The target is the phage gp6-like head-tail connector protein.

Target sequence: MTTEQKEKILKKVKKNAGIPETVTVYDERIEDLIPDAIIEMRTGGVPQSIIDEGSPAVITAISHYVCYEMAGDIGETKTANWHFAKFERKVFRLSLEQPGATMEGLV

Starting binder sequence: SEAMQSFILGLQLKLVQALFEKVKDSMDPKDAAIVQQIFDAVAKGLGIKDGEIPKPADENPSFDDPKTPEQEKLGKLLEKAHLIVEKYLKMQ

This is the structural model for those sequences.
Amino acid sequence: MTTEQKEKILKKVKKNAGIPETVTVYDERIEDLIPDAIIEMRTGGVPQSIIDEGSPAVITAISHYVCYEMAGDIGETKTANWHFAKFERKVFRLSLEQPGATMEGLV
Amino acid sequence: SEAMQSFILGLQLKLVQALFEKVKDSMDPKDAAIVQQIFDAVAKGLGIKDGEIPKPADENPSFDDPKTPEQEKLGKLLEKAHLIVEKYLKMQ
Repeated sequence: MTTEQKEKILKKVKKNAGIPETVTVYDERIEDLIPDAIIEMRTGGVPQSIIDEGSPAVITAISHYVCYEMAGDIGETKTANWHFAKFERKVFRLSLEQPGATMEGLV
Repeated sequence: SEAMQSFILGLQLKLVQALFEKVKDSMDPKDAAIVQQIFDAVAKGLGIKDGEIPKPADENPSFDDPKTPEQEKLGKLLEKAHLIVEKYLKMQ
């Protein structure tokens, strides 16, 4: 993923976890988790080319995975599980997309 | 929804509490007292009992729902606590 896409993910995670923009202590952990999220998306059937497009849906999915891991880090299991369920739902929807296809591209 | 914003604030509270535990023994006692007072006020304002964050409804909540005025105040308090704790984390 590009530096710009990683920045969007960082901002999205901080928004979803309530972390103020001025607080930077989580930034390295968030960025380190992005590759882990991508691996899980690939395992769930999302093509790498779809992930590379970096659509809002992809960014949202990665952000849920990161929040899952961060809540898990502090033992907030219910919060972590909520985020993981949202992540899985996004992965399923993204796994149905084809690179460069429109919604009407299925024949 | 109001429930989604409370959920977000609850996670923020837990994140800064976890950071506070790492540095509280080395903090200036005045700063530690301020941070603890913020934690108590936010937990009360969120209705947290026994440390449990209320789970949002399992419908499609939005992270973009507007905060209530009270949620805005709690968010500003938590930001203050975060910045105080972050100051000490950077000293390590």

All structures and binding effects described here are computed predictions, not laboratory measurements.

## Step 1: P61G

The P61G variant shows essentially unchanged predicted binding to the target. In the starting design, the binder's loop residue P61 rests against target W82, whereas glycine keeps no steady contact. New contacts elsewhere, such as binder I53 with target E76, may offset the loss, or the proline may simply contribute little. The starting design remains the current lead.

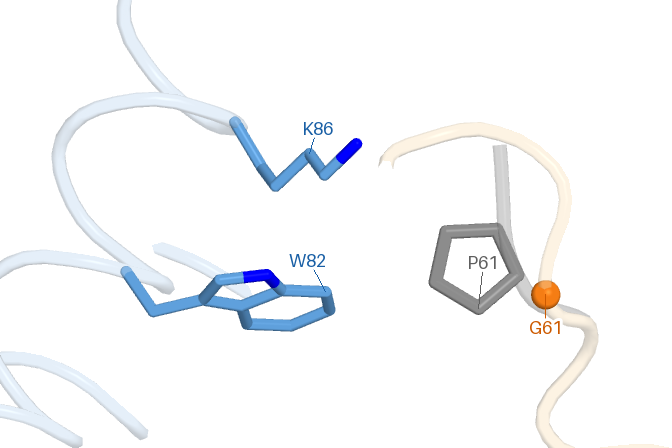
P61G near target W82 and K86, with the old side chain in gray, the new one in orange and target residues in blue. Throughout, dashed lines are the polar contacts of just the one model drawn; only those that persist from model to model count as bonds in the text.

## Step 2: Q37K

The Q37K variant is predicted to bind about as well as the current lead. Position 37 lies in the binder's second helix, and neither glutamine nor lysine engages the target from there, which probably explains why the added charge makes little difference. The mutation is not kept.

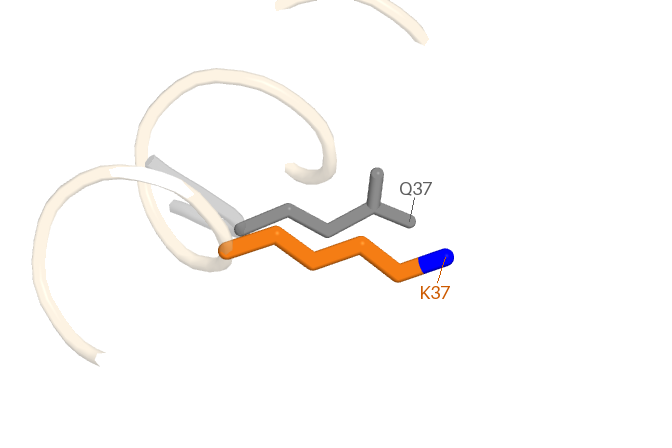
Q37K, with no target residue close enough to be drawn.

## Step 3: E79R and E86A

Predicted affinity following E79R and E86A falls sharply relative to the current lead. Both glutamates belong to the binder's third helix. E79 lies against target P20 and hydrogen-bonds to T22, while E86 touches target V23 and V25 and hydrogen-bonds to T24 and the backbone of T24 and V25.

R79 retains only the P20 contact and A86 only the V23 contact, and the binder shifts on the target. The lost hydrogen bonds plausibly helped locate this helix, but the two mutations cannot be judged separately. Both are discarded.

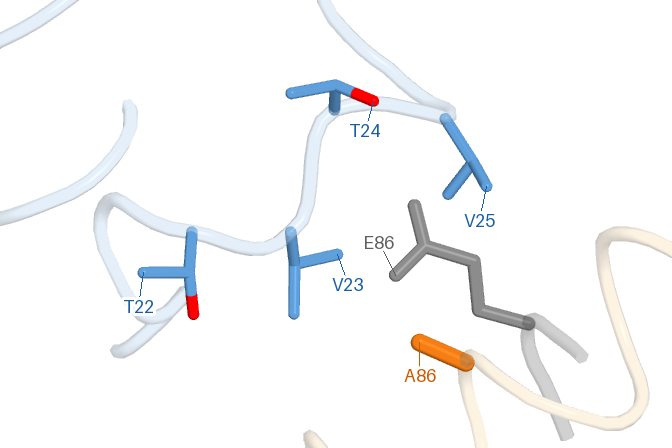
E86A beside target T22, V23, T24 and V25.

## Step 4: M4Q

The M4Q mutation is judged detrimental to predicted binding. M4, near the start of the binder's first helix, leans on target W82, which glutamine only grazes. Methionine's flexible, nonpolar side chain is likely a better partner for an indole ring than an amide that is costly to remove from water. M4 stays.

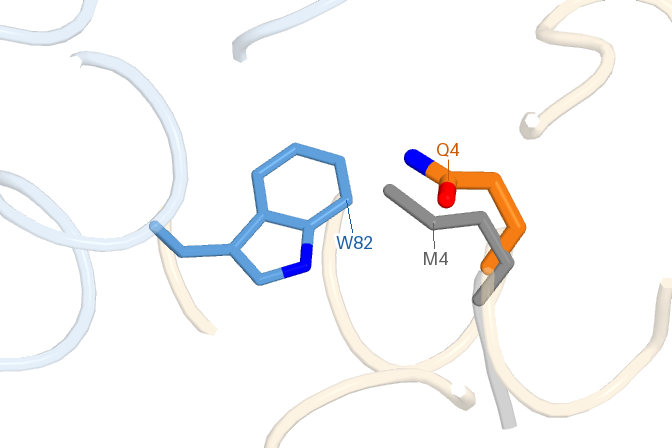
M4Q next to target W82.

## Step 5: L15W

The L15W variant shows much poorer predicted binding. From the binder's first helix, L15 meets target I19, Y26 and I74, with a backbone hydrogen bond to Y26. Tryptophan keeps these neighbors, adds M70, and hydrogen-bonds to the backbone of target A17 instead.

Elsewhere, however, binder Q12 loses its hydrogen bond to target G18, binder A18 leaves target I74, and the salt bridge from binder E52 to target K78 breaks. The large ring seems to fit only at the expense of the surrounding interface, and it is rejected.

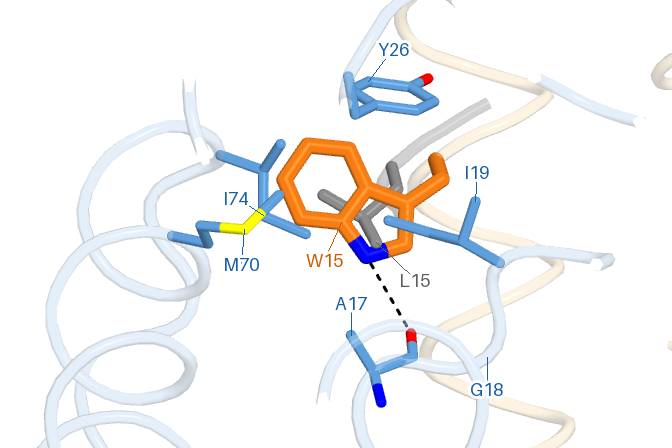
L15W among target A17, G18, I19, Y26, M70 and I74.

## Step 6: L11F and L15M

Predicted binding after L11F and L15M is about the same. In the binder's first helix, L11 touches target A17 and T79, and phenylalanine extends that reach to M70, A71 and I74. M15 keeps target I19 and Y26 but trades I74 for A17. The pair appears to redistribute contact over a largely nonpolar patch without a net gain, and neither mutation is carried forward.

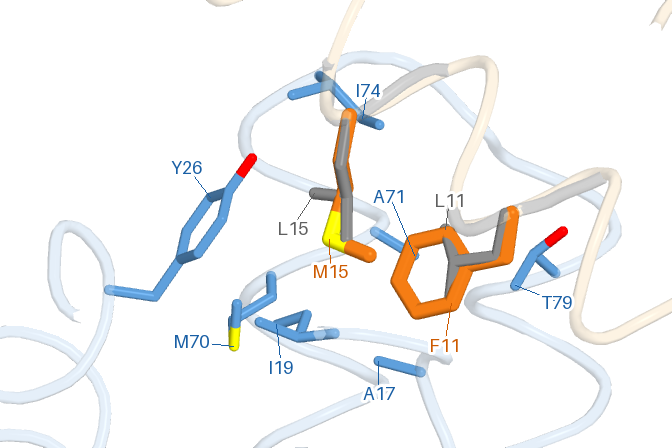
L11F and L15M with target A17, I19, Y26, M70, A71, I74 and T79.

## Step 7: L11I and E79L

The variant with L11I and E79L shows greatly reduced predicted binding. The model cannot place it reliably on the target, so there are no new contacts to interpret. Isoleucine branches closer to the backbone than leucine and may fit poorly by target A17 and T79, while the side chain of binder L79 cannot hydrogen-bond to target T22. Either or both could be responsible, and the current lead stands.

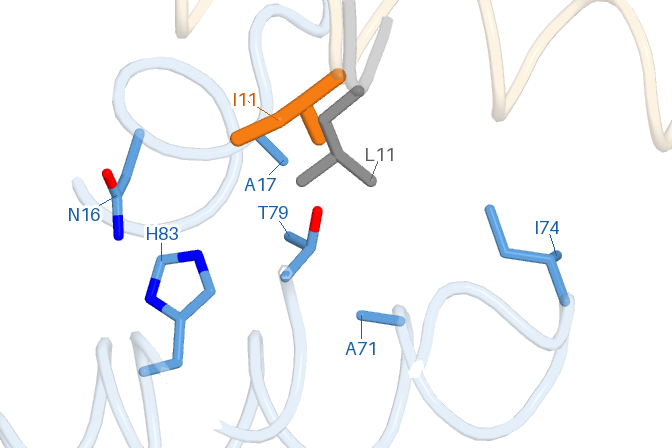
L11I with target N16, A17, A71, I74, T79 and H83.

## Step 8: K55L

The K55L variant is predicted to bind the target better. In a binder loop, K55 only brushes target W82, whereas leucine settles against both W82 and K78. A compact hydrocarbon suits the indole and the aliphatic stem of a lysine, and the mutation also removes a positive charge from near target K78. Binder Q12 gains a backbone hydrogen bond with target A17 as well. This variant becomes the current lead.

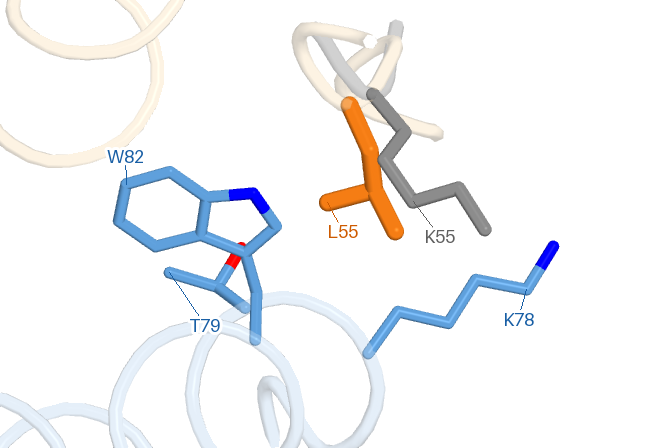
K55L beside target K78, T79 and W82.

## Step 9: P56L

With the new lead as reference, predicted affinity following P56L decreases. Either side chain at this binder loop position touches target W82, but the neighboring L55 now loses its own contact with that ring. A salt bridge from binder E59 to target R89 also disappears. Proline's rigidity may hold the loop in a shape that presents L55 well, and P56 is retained.

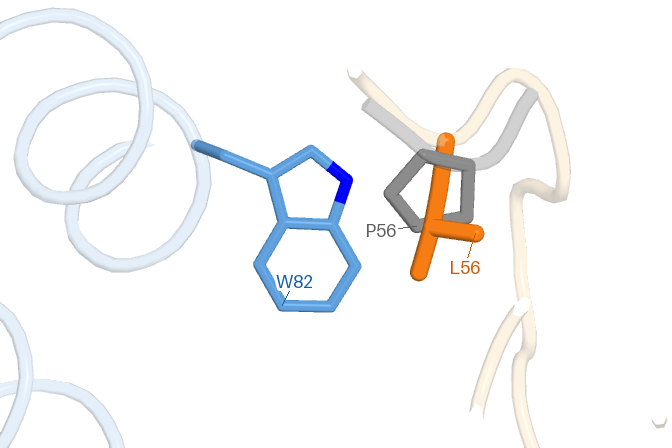
P56L against target W82.

## Step 10: L15V and E86D

Together, L15V and E86D are judged beneficial to predicted binding. Binder V15 keeps target Y26 and I74, exchanges I19 for M70, and lacks the backbone hydrogen bond to Y26. Binder D86 still touches target V25 but gives up the glutamate's hydrogen bonds to T24 and V25, so those bonds are evidently dispensable here.

The first helix also adjusts: binder F7 reaches target H83, and binder L11 moves from target A17 to C67 and A71. This new seating may underlie the gain, though neither mutation can be credited alone. Both enter the current lead.

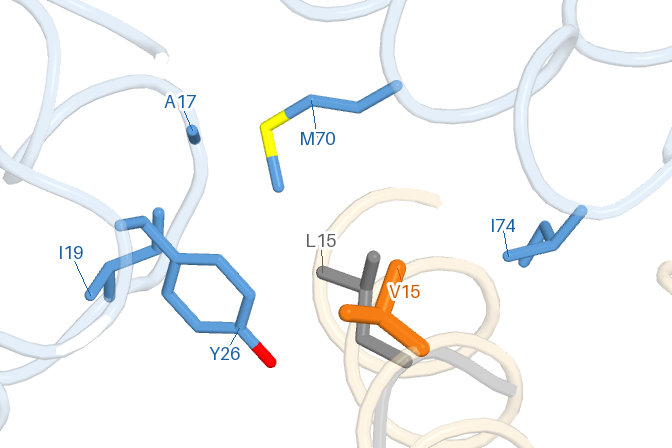
L15V with target A17, I19, Y26, M70 and I74.

## Step 11: V15A and F63Q

The variant with V15A and F63Q shows far poorer predicted binding, and its position on the target is uncertain. In the current lead, binder V15 contacts target Y26, M70 and I74, while the binder's loop residue F63 nestles among target N16, T60, S63, H64 and H83. Stripping nonpolar surface from both sites at once probably leaves too little anchorage, although each mutation's share is unknown. Neither is kept.

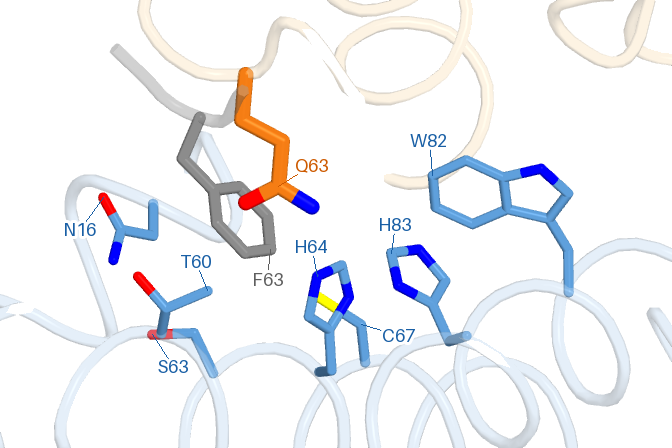
F63Q, with the variant laid onto the earlier design's pose, near target N16, T60, S63, H64, C67, W82 and H83.

## Step 12: F7M and V15L

Predicted binding after F7M and V15L is stronger. In the binder's first helix, M7 keeps the phenylalanine's contacts with target W82 and H83 but releases T79, which binder L55 now reaches. The restored L15 meets the same target residues as valine did: Y26, M70 and I74. Binder L19 also gains target V25, and binder I53 gains target E76.

A flexible methionine may let neighboring side chains settle more closely, but the return of leucine could matter too. The variant becomes the current lead, differing from the start by F7M, K55L and E86D.

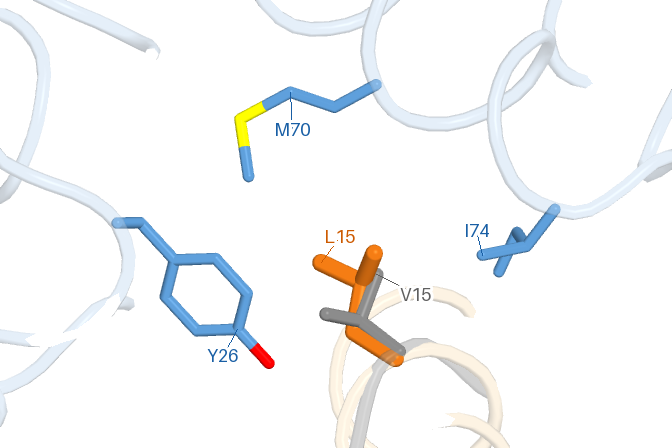
V15L against target Y26, M70 and I74.

## Step 13: F63E

The F63E variant shows reduced predicted binding to the target. Glutamate forms a salt bridge with target K12 and touches K15 and N16, but abandons T60, S63, H64 and H83. Binder M7 also loses target H83, and binder L15 loses target M70. An ion pair apparently cannot replace a ring that fills this site beside two histidines. F63 stays.

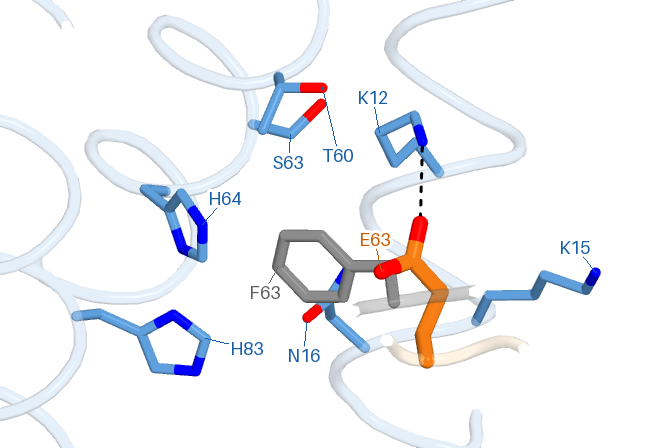
F63E with target K12, K15, N16, T60, S63, H64 and H83.

## Step 14: F63G

The F63G variant is predicted to bind much worse. With no side chain, this binder position makes only glancing contact with target K15 and N16. The M7 and L15 contacts lost in step 13 vanish again, as does the hydrogen bond from binder E79 to target T22. Glycine vacates the ring's site and may also loosen the loop, which could explain the larger penalty. It is rejected.

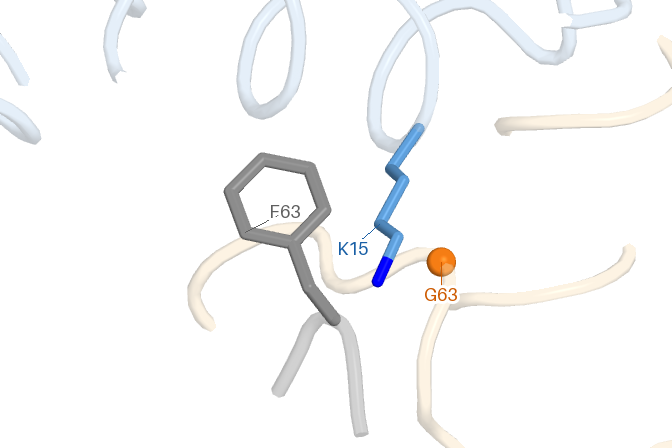
F63G near target K15, with the old binder laid onto the new pose.

## Step 15: L11G and P61Q

Against the current lead, predicted affinity following L11G and P61Q decreases. Binder L11 lies against target A71 and T79, and glycine makes no lasting contact in its place. Binder Q61 exchanges the proline's contact with target W82 for a hydrogen bond to target K86.

Since removing P61 was tolerated in step 1, L11G is the likelier cause, and glycine also tends to destabilize helices. That remains an inference, as Q61 is not tested alone. Both mutations are dropped.

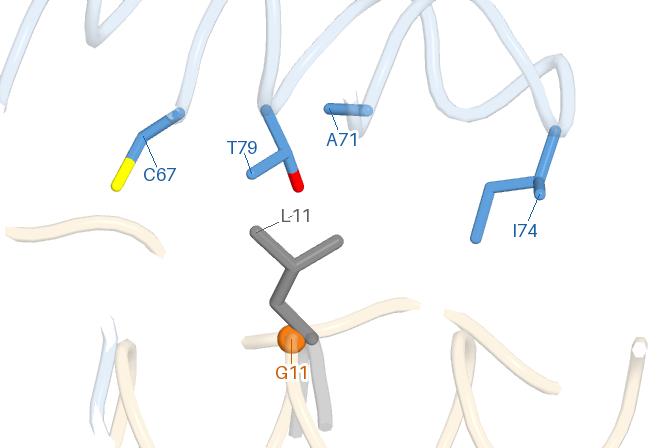
L11G near target C67, A71, I74 and T79.

## Step 16: M7L and E21Q

The combination of M7L and E21Q is judged inconsequential for predicted binding. Binder L7 keeps target W82 but not H83, while position 21, further along the same helix, has no steady target contact with either side chain. Leucine seems an adequate nonpolar substitute at position 7 in this pairing, but the current lead is unchanged.

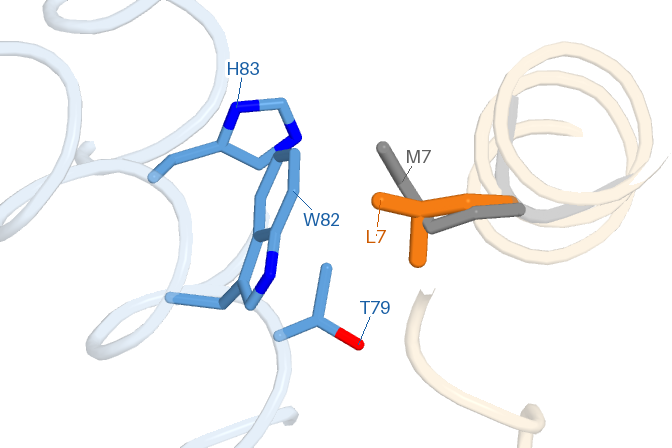
M7L beside target T79, W82 and H83.

## Step 17: L55F

The L55F variant shows much poorer predicted binding. Phenylalanine touches the same target residues as leucine, K78, T79 and W82, so its own contacts do not explain the drop. Elsewhere, binder K14 loses its salt bridge to target E76, and binder M7 and A18 lose target H83 and I74, respectively. The bulkier ring may displace the first helix. L55 is retained.

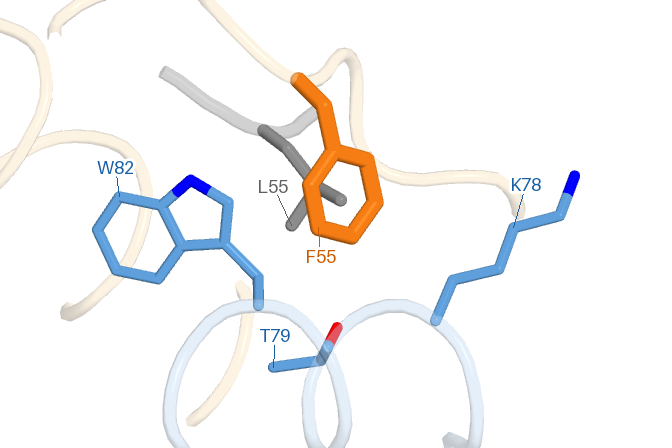
L55F against target K78, T79 and W82.

## Step 18: F63N and L89I

Predicted binding after F63N and L89I is weaker. Binder N63 hydrogen-bonds to target N16 and touches K15, but leaves T60, S63, H64 and H83. In the binder's third helix, I89 makes fuller contact with target V25 than leucine did. The loss matches the other replacements of F63, which points to the missing ring, although L89I is not tested separately. Neither mutation is adopted.

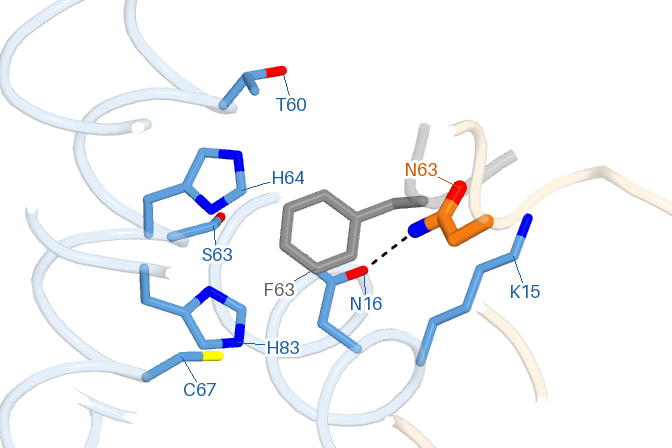
F63N with target K15, N16, T60, S63, H64, C67 and H83.

## What the target favors

The best design is the one from step 12, carrying F7M, K55L and E86D, and it is predicted to bind far better than the start, with a confidently modelled interface.

Final binder sequence: SEAMQSMILGLQLKLVQALFEKVKDSMDPKDAAIVQQIFDAVAKGLGIKDGEIPLPADENPSFDDPKTPEQEKLGKLLEKAHLIVDKYLKMQ

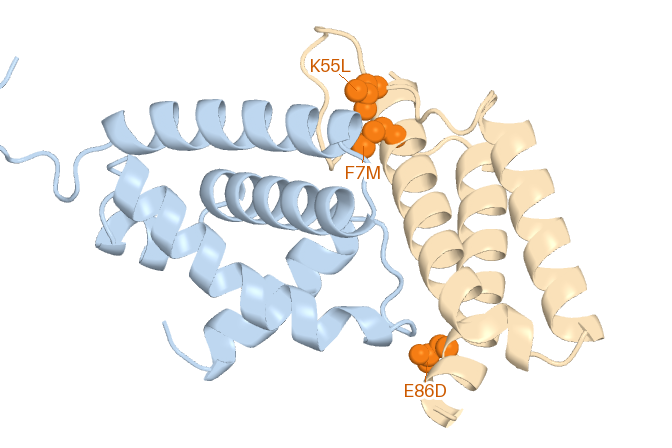
The whole final complex, with the target in pale blue, the binder in pale orange and side chains that differ from the start as orange spheres.

The predictions favor a nonpolar collar around target W82: methionine at binder position 4, methionine or leucine at 7, leucine at 55 and proline at 56, with P61 less important. At binder position 63 they favor phenylalanine, lodged beside target H64 and H83. Binder position 11 suits leucine against target A71 and T79, and position 15 a medium-sized hydrophobic residue against target Y26, M70 and I74.

Polar contacts complete the modelled interface, with binder K14 paired to target E76, binder E52 to target K78, and hydrogen bonds from binder Q12, E79 and H82 to target A17, T22 and Y26, respectively. Of these, only E79 is varied, always with a second mutation, and both variants fare far worse. Binder D86 is carried along without a steady contact in the final model.

The predictions disfavor large rings at binder positions 15 and 55, glutamine at 4, leucine at 56, polar residues or glycine at 63, and probably glycine at 11. Above all, they favor side chains that fit their own site while leaving neighboring contacts intact.